The target is a PqqD family protein from Deinococcus.

Target sequence: MTHPTEQQYTAIPSIVATDLEDELVLLDPATQQIFSLNASGRAVWLALPASETQLSQRLTEAFDVTAEQAREDVSGLLRRLTSAGLVRAG

Starting nanobody (VHH) sequence: QVQLVETGGGLVQPGGSLKLSCAASGSLSSFVVIGWYRQAPGKQRELVATMLKTGTIISEDSVKGRFTISRDNAKNTVYLQMNSLKPEDTAVYYCNAIYSRNSIESYWGQGTQVTVSS

All structures and binding outcomes here are a computer model's predictions, not measurements.

## Variant 1

The binder receives p.Ile58Val, p.Asn102Gly and p.Ser103Glu, and underperforms in silico. Originally, Ile58 in CDR2 rests against target Val25, while Asn102 in CDR3 hydrogen-bonds with target Ser36, Asn38 and Arg80; binder Ser103 makes little contact. The variant cannot be placed reliably, and no single substitution can be blamed. The starting design remains the parent sequence.

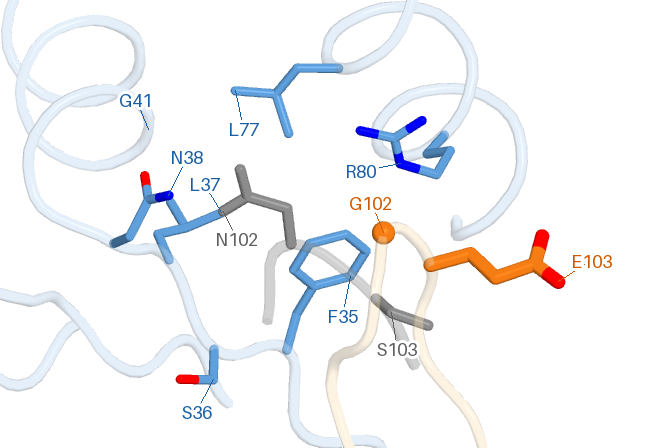
Substitutions p.Asn102Gly and p.Ser103Glu are overlaid on the earlier pose near target Ser36, Asn38 and Arg80, with old side chains gray, new ones orange and target residues blue. Here and below, any dashes link polar atoms that lie close in one sampled model; a bond that most other predictions lack is treated as absent in the text.

## Variant 2

Together, p.Thr54Asn, p.Arg101Gly and p.Ile104Leu are predicted to be strongly beneficial. In CDR2, Asn54 settles against target Leu20, which threonine only grazes. In CDR3, Gly101 gives up arginine's salt bridge to target Glu23, and Leu104 keeps the contacts with target Phe35 and Ala84. Closer packing or a more flexible loop may outweigh the lost charge pair, but the contributions cannot be separated. This becomes the parent sequence.

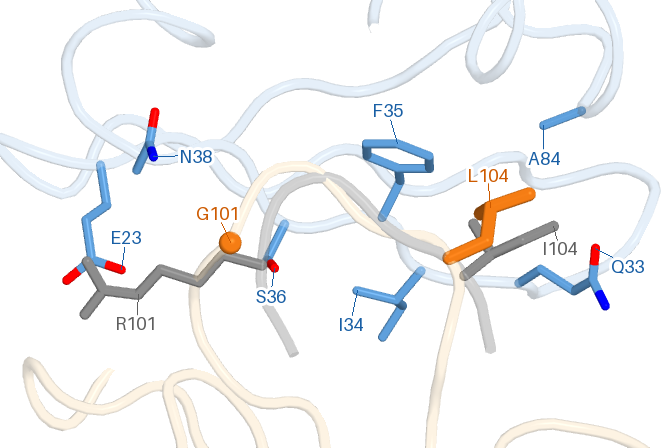
Substitutions p.Ile104Leu and p.Arg101Gly appear with target Glu23, Phe35 and Ala84.

## Variant 3

The CDR3 substitution p.Asn102Lys is predicted to be neutral. Asparagine's hydrogen bonds, and its packing against target Leu37 and Leu77, give way to faint contact with target Ser36 and Asn38. The contacts do not explain why this costs so little. The parent sequence stays.

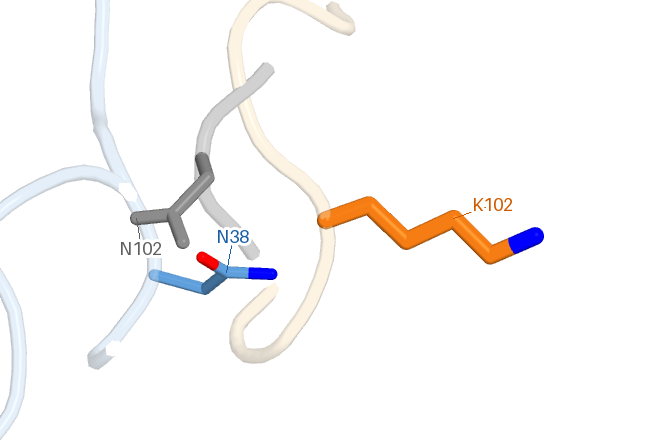
Substitution p.Asn102Lys is shown beside target Asn38, with the old binder overlaid on the new pose.

## Variant 4

With p.Thr50Lys in CDR2, the binder is predicted to bind far worse. Threonine only brushes target Ile34, whereas lysine presses against it, and binder Lys53 loses contact with target Leu20. A long, charged side chain is probably costly to bury against this hydrophobic surface. Thr50 is retained.

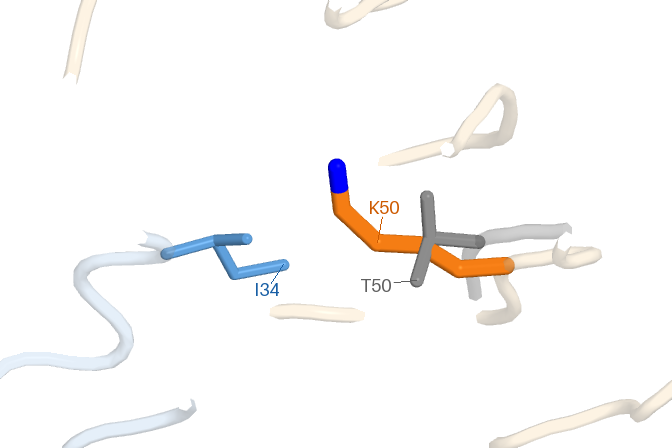
Substitution p.Thr50Lys is shown against target Ile34.

## Variant 5

Also in CDR2, p.Leu52Phe underperforms in silico and is discarded. Both side chains lie against Thr18 and Val25 on the target's strands, so the contacts alone offer no explanation. The rigid ring may fit less comfortably than the smaller leucine.

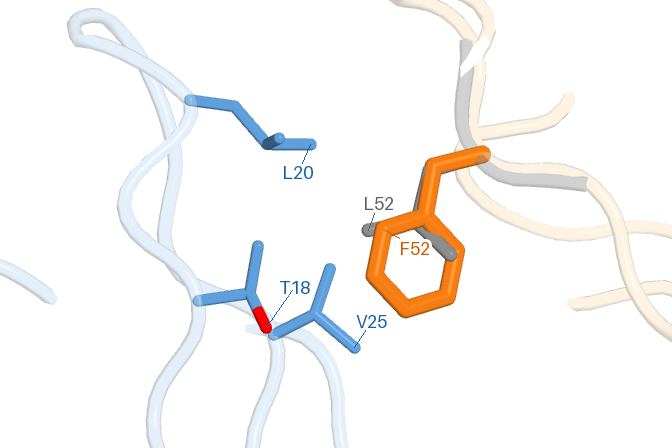
Target Thr18, Leu20 and Val25 are drawn around p.Leu52Phe.

## Variant 6

Combining p.Tyr99Asp, p.Ser103Leu and p.Leu104Phe in CDR3 leaves predicted binding about the same. Binder position 99 stays marginal to the interface. Leu103 trades serine's backbone hydrogen bond with target Ser36 for packing against target Leu37, and Phe104 meets target Arg80 instead of Phe35 and Ala84. Gains and losses may cancel, and none of the substitutions is kept.

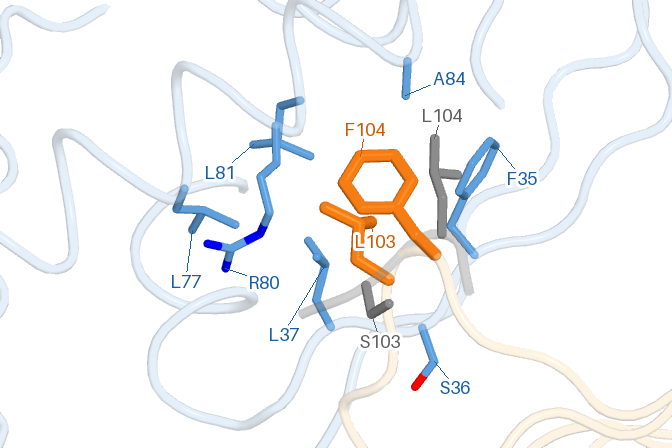
Substitutions p.Leu104Phe and p.Ser103Leu appear with target Phe35, Leu37, Arg80 and Ala84.

## Variant 7

The p.Asn102Ser variant performs on a par with the parent sequence in silico and is not adopted. The shorter serine only skims target Ser36, Leu37 and Asn38. As with lysine, this suggests that asparagine's hydrogen bonds are dispensable in this parent sequence.

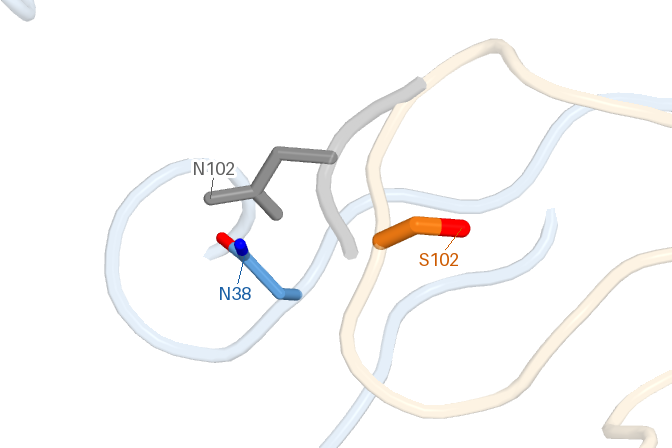
Substitution p.Asn102Ser is shown near target Asn38, with the old binder overlaid on the new pose.

## Variant 8

In CDR1, p.Val32Tyr makes the nanobody less likely to bind, by the model. Valine contacts target Glu23; tyrosine also reaches target Ser36 and Asn38, and binder Asn102 gains a hydrogen bond to target Ser40. These additions do not account for the decline, though the ring may crowd the site. Val32 stays.

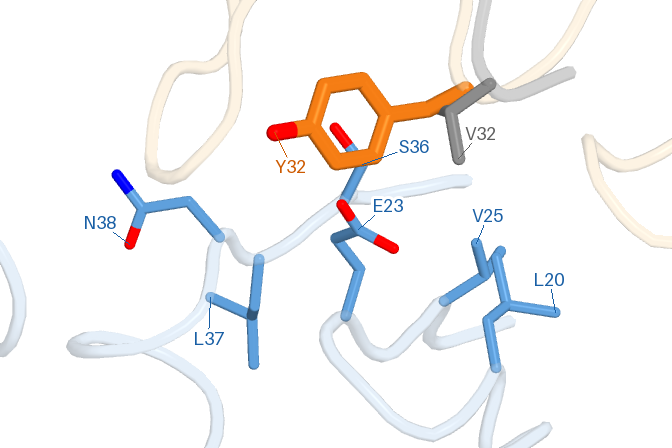
Target Glu23, Ser36 and Asn38 are drawn with p.Val32Tyr.

## Variant 9

The combination of p.Val32Phe, p.Gly101Ala and p.Ser103Ile is predicted to be strongly deleterious and is dropped. In the parent sequence, Val32 meets target Glu23, Gly101 lies lightly against the target, and Ser103 pairs its backbone with target Ser36. The variant has no dependable pose. Each substitution adds bulk, so crowding is plausible but cannot be assigned to one position.

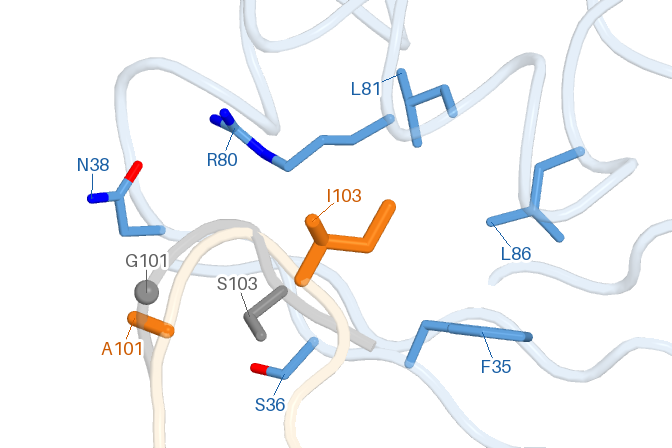
Substitutions p.Ser103Ile and p.Gly101Ala appear with target Phe35, Ser36, Asn38 and Arg80.

## Variant 10

On its own, p.Ser103Glu is predicted to be neutral. This CDR3 position loses its backbone bond to target Ser36, but glutamate lies against target Leu37 and hydrogen-bonds with target Asn38. Elsewhere, binder Lys53 loses its salt bridge to target Glu23. The exchange appears roughly even, and the parent sequence stands.

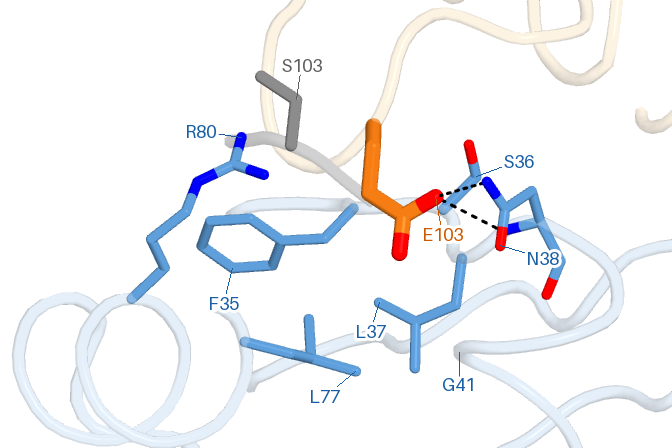
Substitution p.Ser103Glu is shown with target Ser36, Leu37 and Asn38.

## Variant 11

A variant carrying p.Asn102Gly, p.Ser103Asp and p.Leu104Ile is about as likely to bind as the parent sequence, by the model. Within CDR3, Gly102 forfeits asparagine's hydrogen bonds, while Asp103 swaps a backbone bond with target Ser36 for a salt bridge to target Arg80. Ile104 keeps target Phe35 and exchanges target Ala84 for Arg80. The charge pair may offset the losses, but nothing is carried forward.

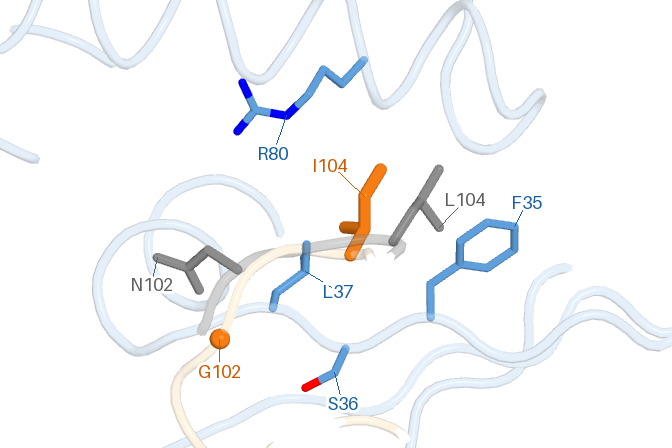
Substitutions p.Asn102Gly and p.Leu104Ile appear near target Phe35, Ser36 and Arg80, with the old binder overlaid on the new pose.

## Variant 12

The p.Leu52His variant is predicted to bind worse. Histidine keeps target Val25, shifts from target Thr18 to Leu20, and hydrogen-bonds to target Glu23. Binder Val32 gains target Ser36, while binder Lys53 loses target Leu20. Taken with the phenylalanine result, this suggests that the patch suits an aliphatic side chain better than a ring. Leu52 is retained.

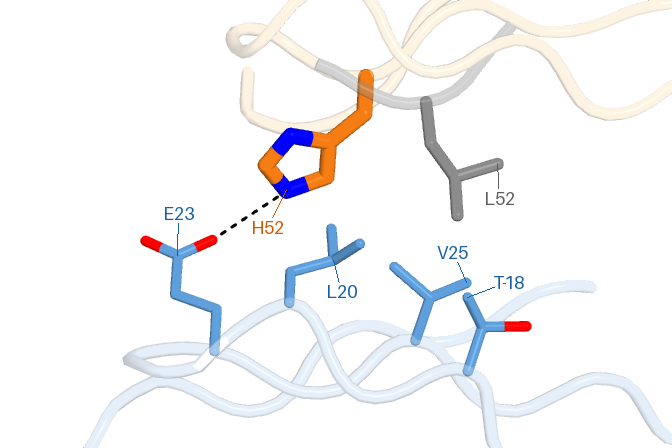
Target Thr18, Leu20, Glu23 and Val25 are drawn around p.Leu52His.

## Variant 13

In CDR2, p.Ile58Tyr is predicted to be deleterious and is set aside. Isoleucine has no consistent target contact in this parent sequence, whereas tyrosine hydrogen-bonds to target Thr18 and leans on target Leu27. The new contacts leave the loss unexplained.

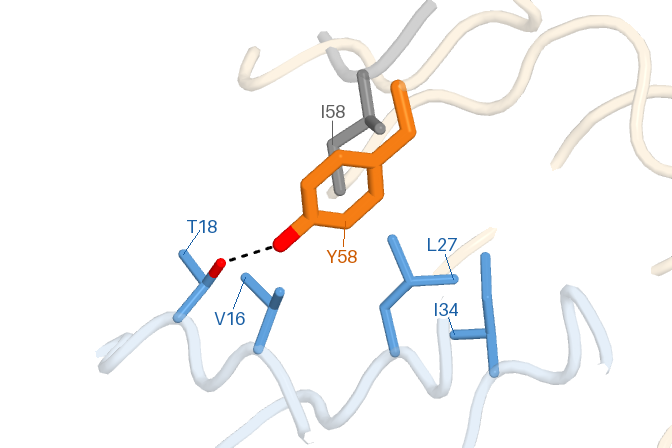
Substitution p.Ile58Tyr is shown with target Thr18 and Leu27.

## Variant 14

With p.Val32Glu, p.Ser100Gln and p.Ser103Ile, the binder underperforms by a wide margin in silico. In the parent sequence, which is retained, Val32 touches target Glu23, Ser100 hydrogen-bonds to it, and Ser103 bonds to the backbone of target Ser36. No reliable pose emerges for the variant. Glutamate at binder position 32 could repel target Glu23, but p.Ser103Ile also occurs in Variant 9, and the cause remains unresolved.

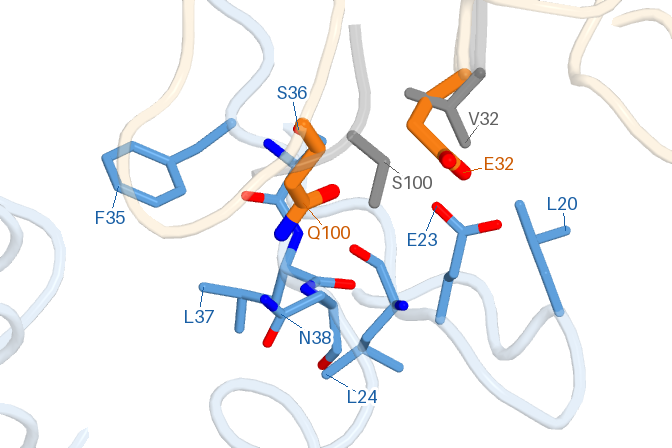
Substitutions p.Val32Glu and p.Ser100Gln are overlaid on the earlier pose near target Glu23 and Ser36.

## Variant 15

The CDR3 variant p.Ile98Val is predicted to bind far better. Isoleucine rests on target Ile34, whereas valine, one carbon smaller, meets target Ser36. Binder Val32 also gains target Ser36, and binder Asn102 adds a hydrogen bond to target Ser40. Both gains also occur in underperforming variants, so they are not a sufficient explanation; the smaller side chain may let the loop seat more comfortably along the target strand. This becomes the parent sequence.

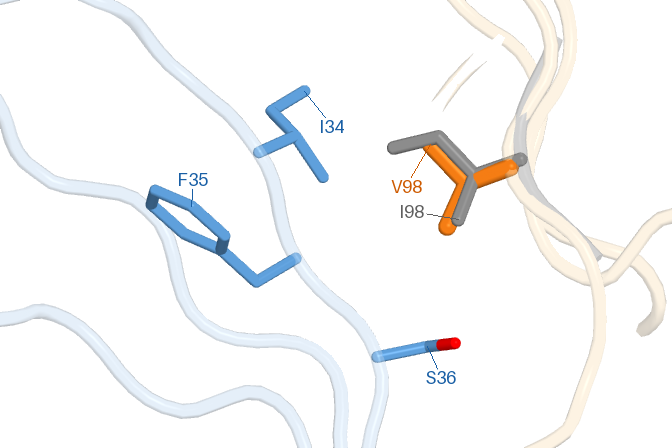
Substitution p.Ile98Val appears beside target Ile34, Phe35 and Ser36.

## Variant 16

At the next CDR3 position, p.Tyr99Pro outperforms the parent sequence in silico. The backbone hydrogen bond to target Ser36 persists, and binder Val98 gains contact with target Phe35. Proline restricts backbone rotation and may hold the loop in a shape suited to this strand. The substitution joins the parent sequence.

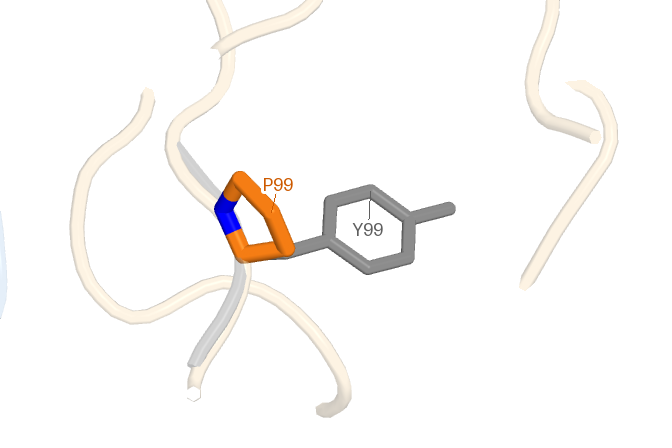
Substitution p.Tyr99Pro is shown with no target residue near enough to draw.

## Variant 17

Introduced alone, p.Asn102Gly makes the nanobody less likely to bind, by the model. Hydrogen bonds to target Asn38, Ser40 and Arg80 give way to a backbone bond with target Ser36. Other contacts shift too: binder Val32 and Val98 leave target Ser36 for target Val25 and Ile34, respectively, binder Leu47 loses target Ile34, and binder Gly101 bonds to target Glu23. Since replacing Asn102 is tolerated in Variants 3, 7 and 11, its value probably depends on the surrounding loop. Asparagine stays.

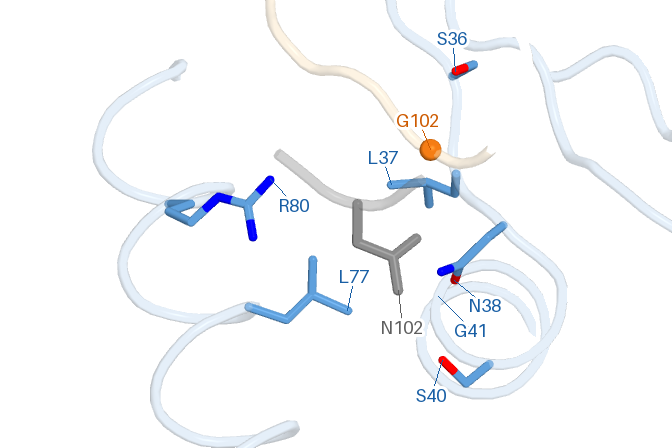
Target Ser36, Asn38, Ser40 and Arg80 are drawn around p.Asn102Gly.

## What the predictions favor

The best design is Variant 16, which carries p.Thr54Asn, p.Ile98Val, p.Tyr99Pro, p.Arg101Gly and p.Ile104Leu. It is predicted to bind far better than the starting nanobody, with a confidently modelled interface.

Final sequence: QVQLVETGGGLVQPGGSLKLSCAASGSLSSFVVIGWYRQAPGKQRELVATMLKNGTIISEDSVKGRFTISRDNAKNTVYLQMNSLKPEDTAVYYCNAVPSGNSLESYWGQGTQVTVSS

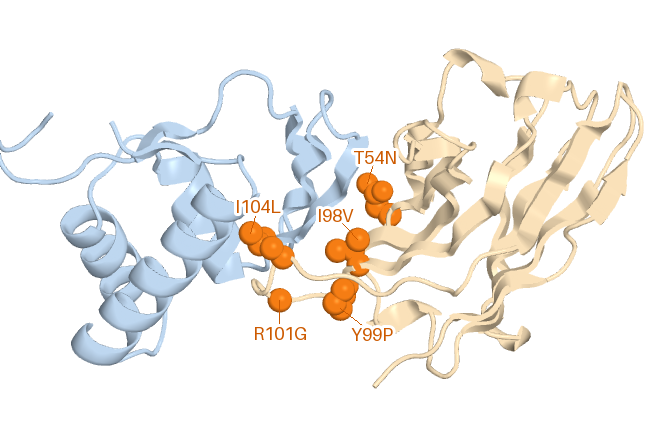
The final complex shows the target in pale blue and the binder in pale orange, with side chains that differ from the start as orange spheres.

The predictions favor compact, uncharged side chains over the target's strands. Binder Val33, Leu47 and Thr50 cover target Ile34, Leu52 lies on target Thr18 and Val25, and Val98 meets target Phe35 and Ser36, with Pro99 bonding through its backbone to the latter. Binder Leu104 spans target Phe35 and the helix bearing Arg80 and Leu81.

Polar groups complete the modelled interface. Framework Tyr37 and the Leu47 backbone hydrogen-bond to target Gln32. Positively charged binder Lys53 pairs with target Asp22 and Glu23 and joins binder Asn54 against target Leu20. In CDR3, Ser100 hydrogen-bonds to target Glu23, and Asn102, favored over glycine in the final loop, engages target Asn38, Ser40 and Arg80.

On the binder, the predictions disfavor lysine at position 50 and the aromatic rings tried at 32, 52 and 58. Isoleucine at 103 is suspect, though never tested alone. Larger side chains that add contacts often fare worse here, while the largest predicted gain from a single substitution comes from trimming one.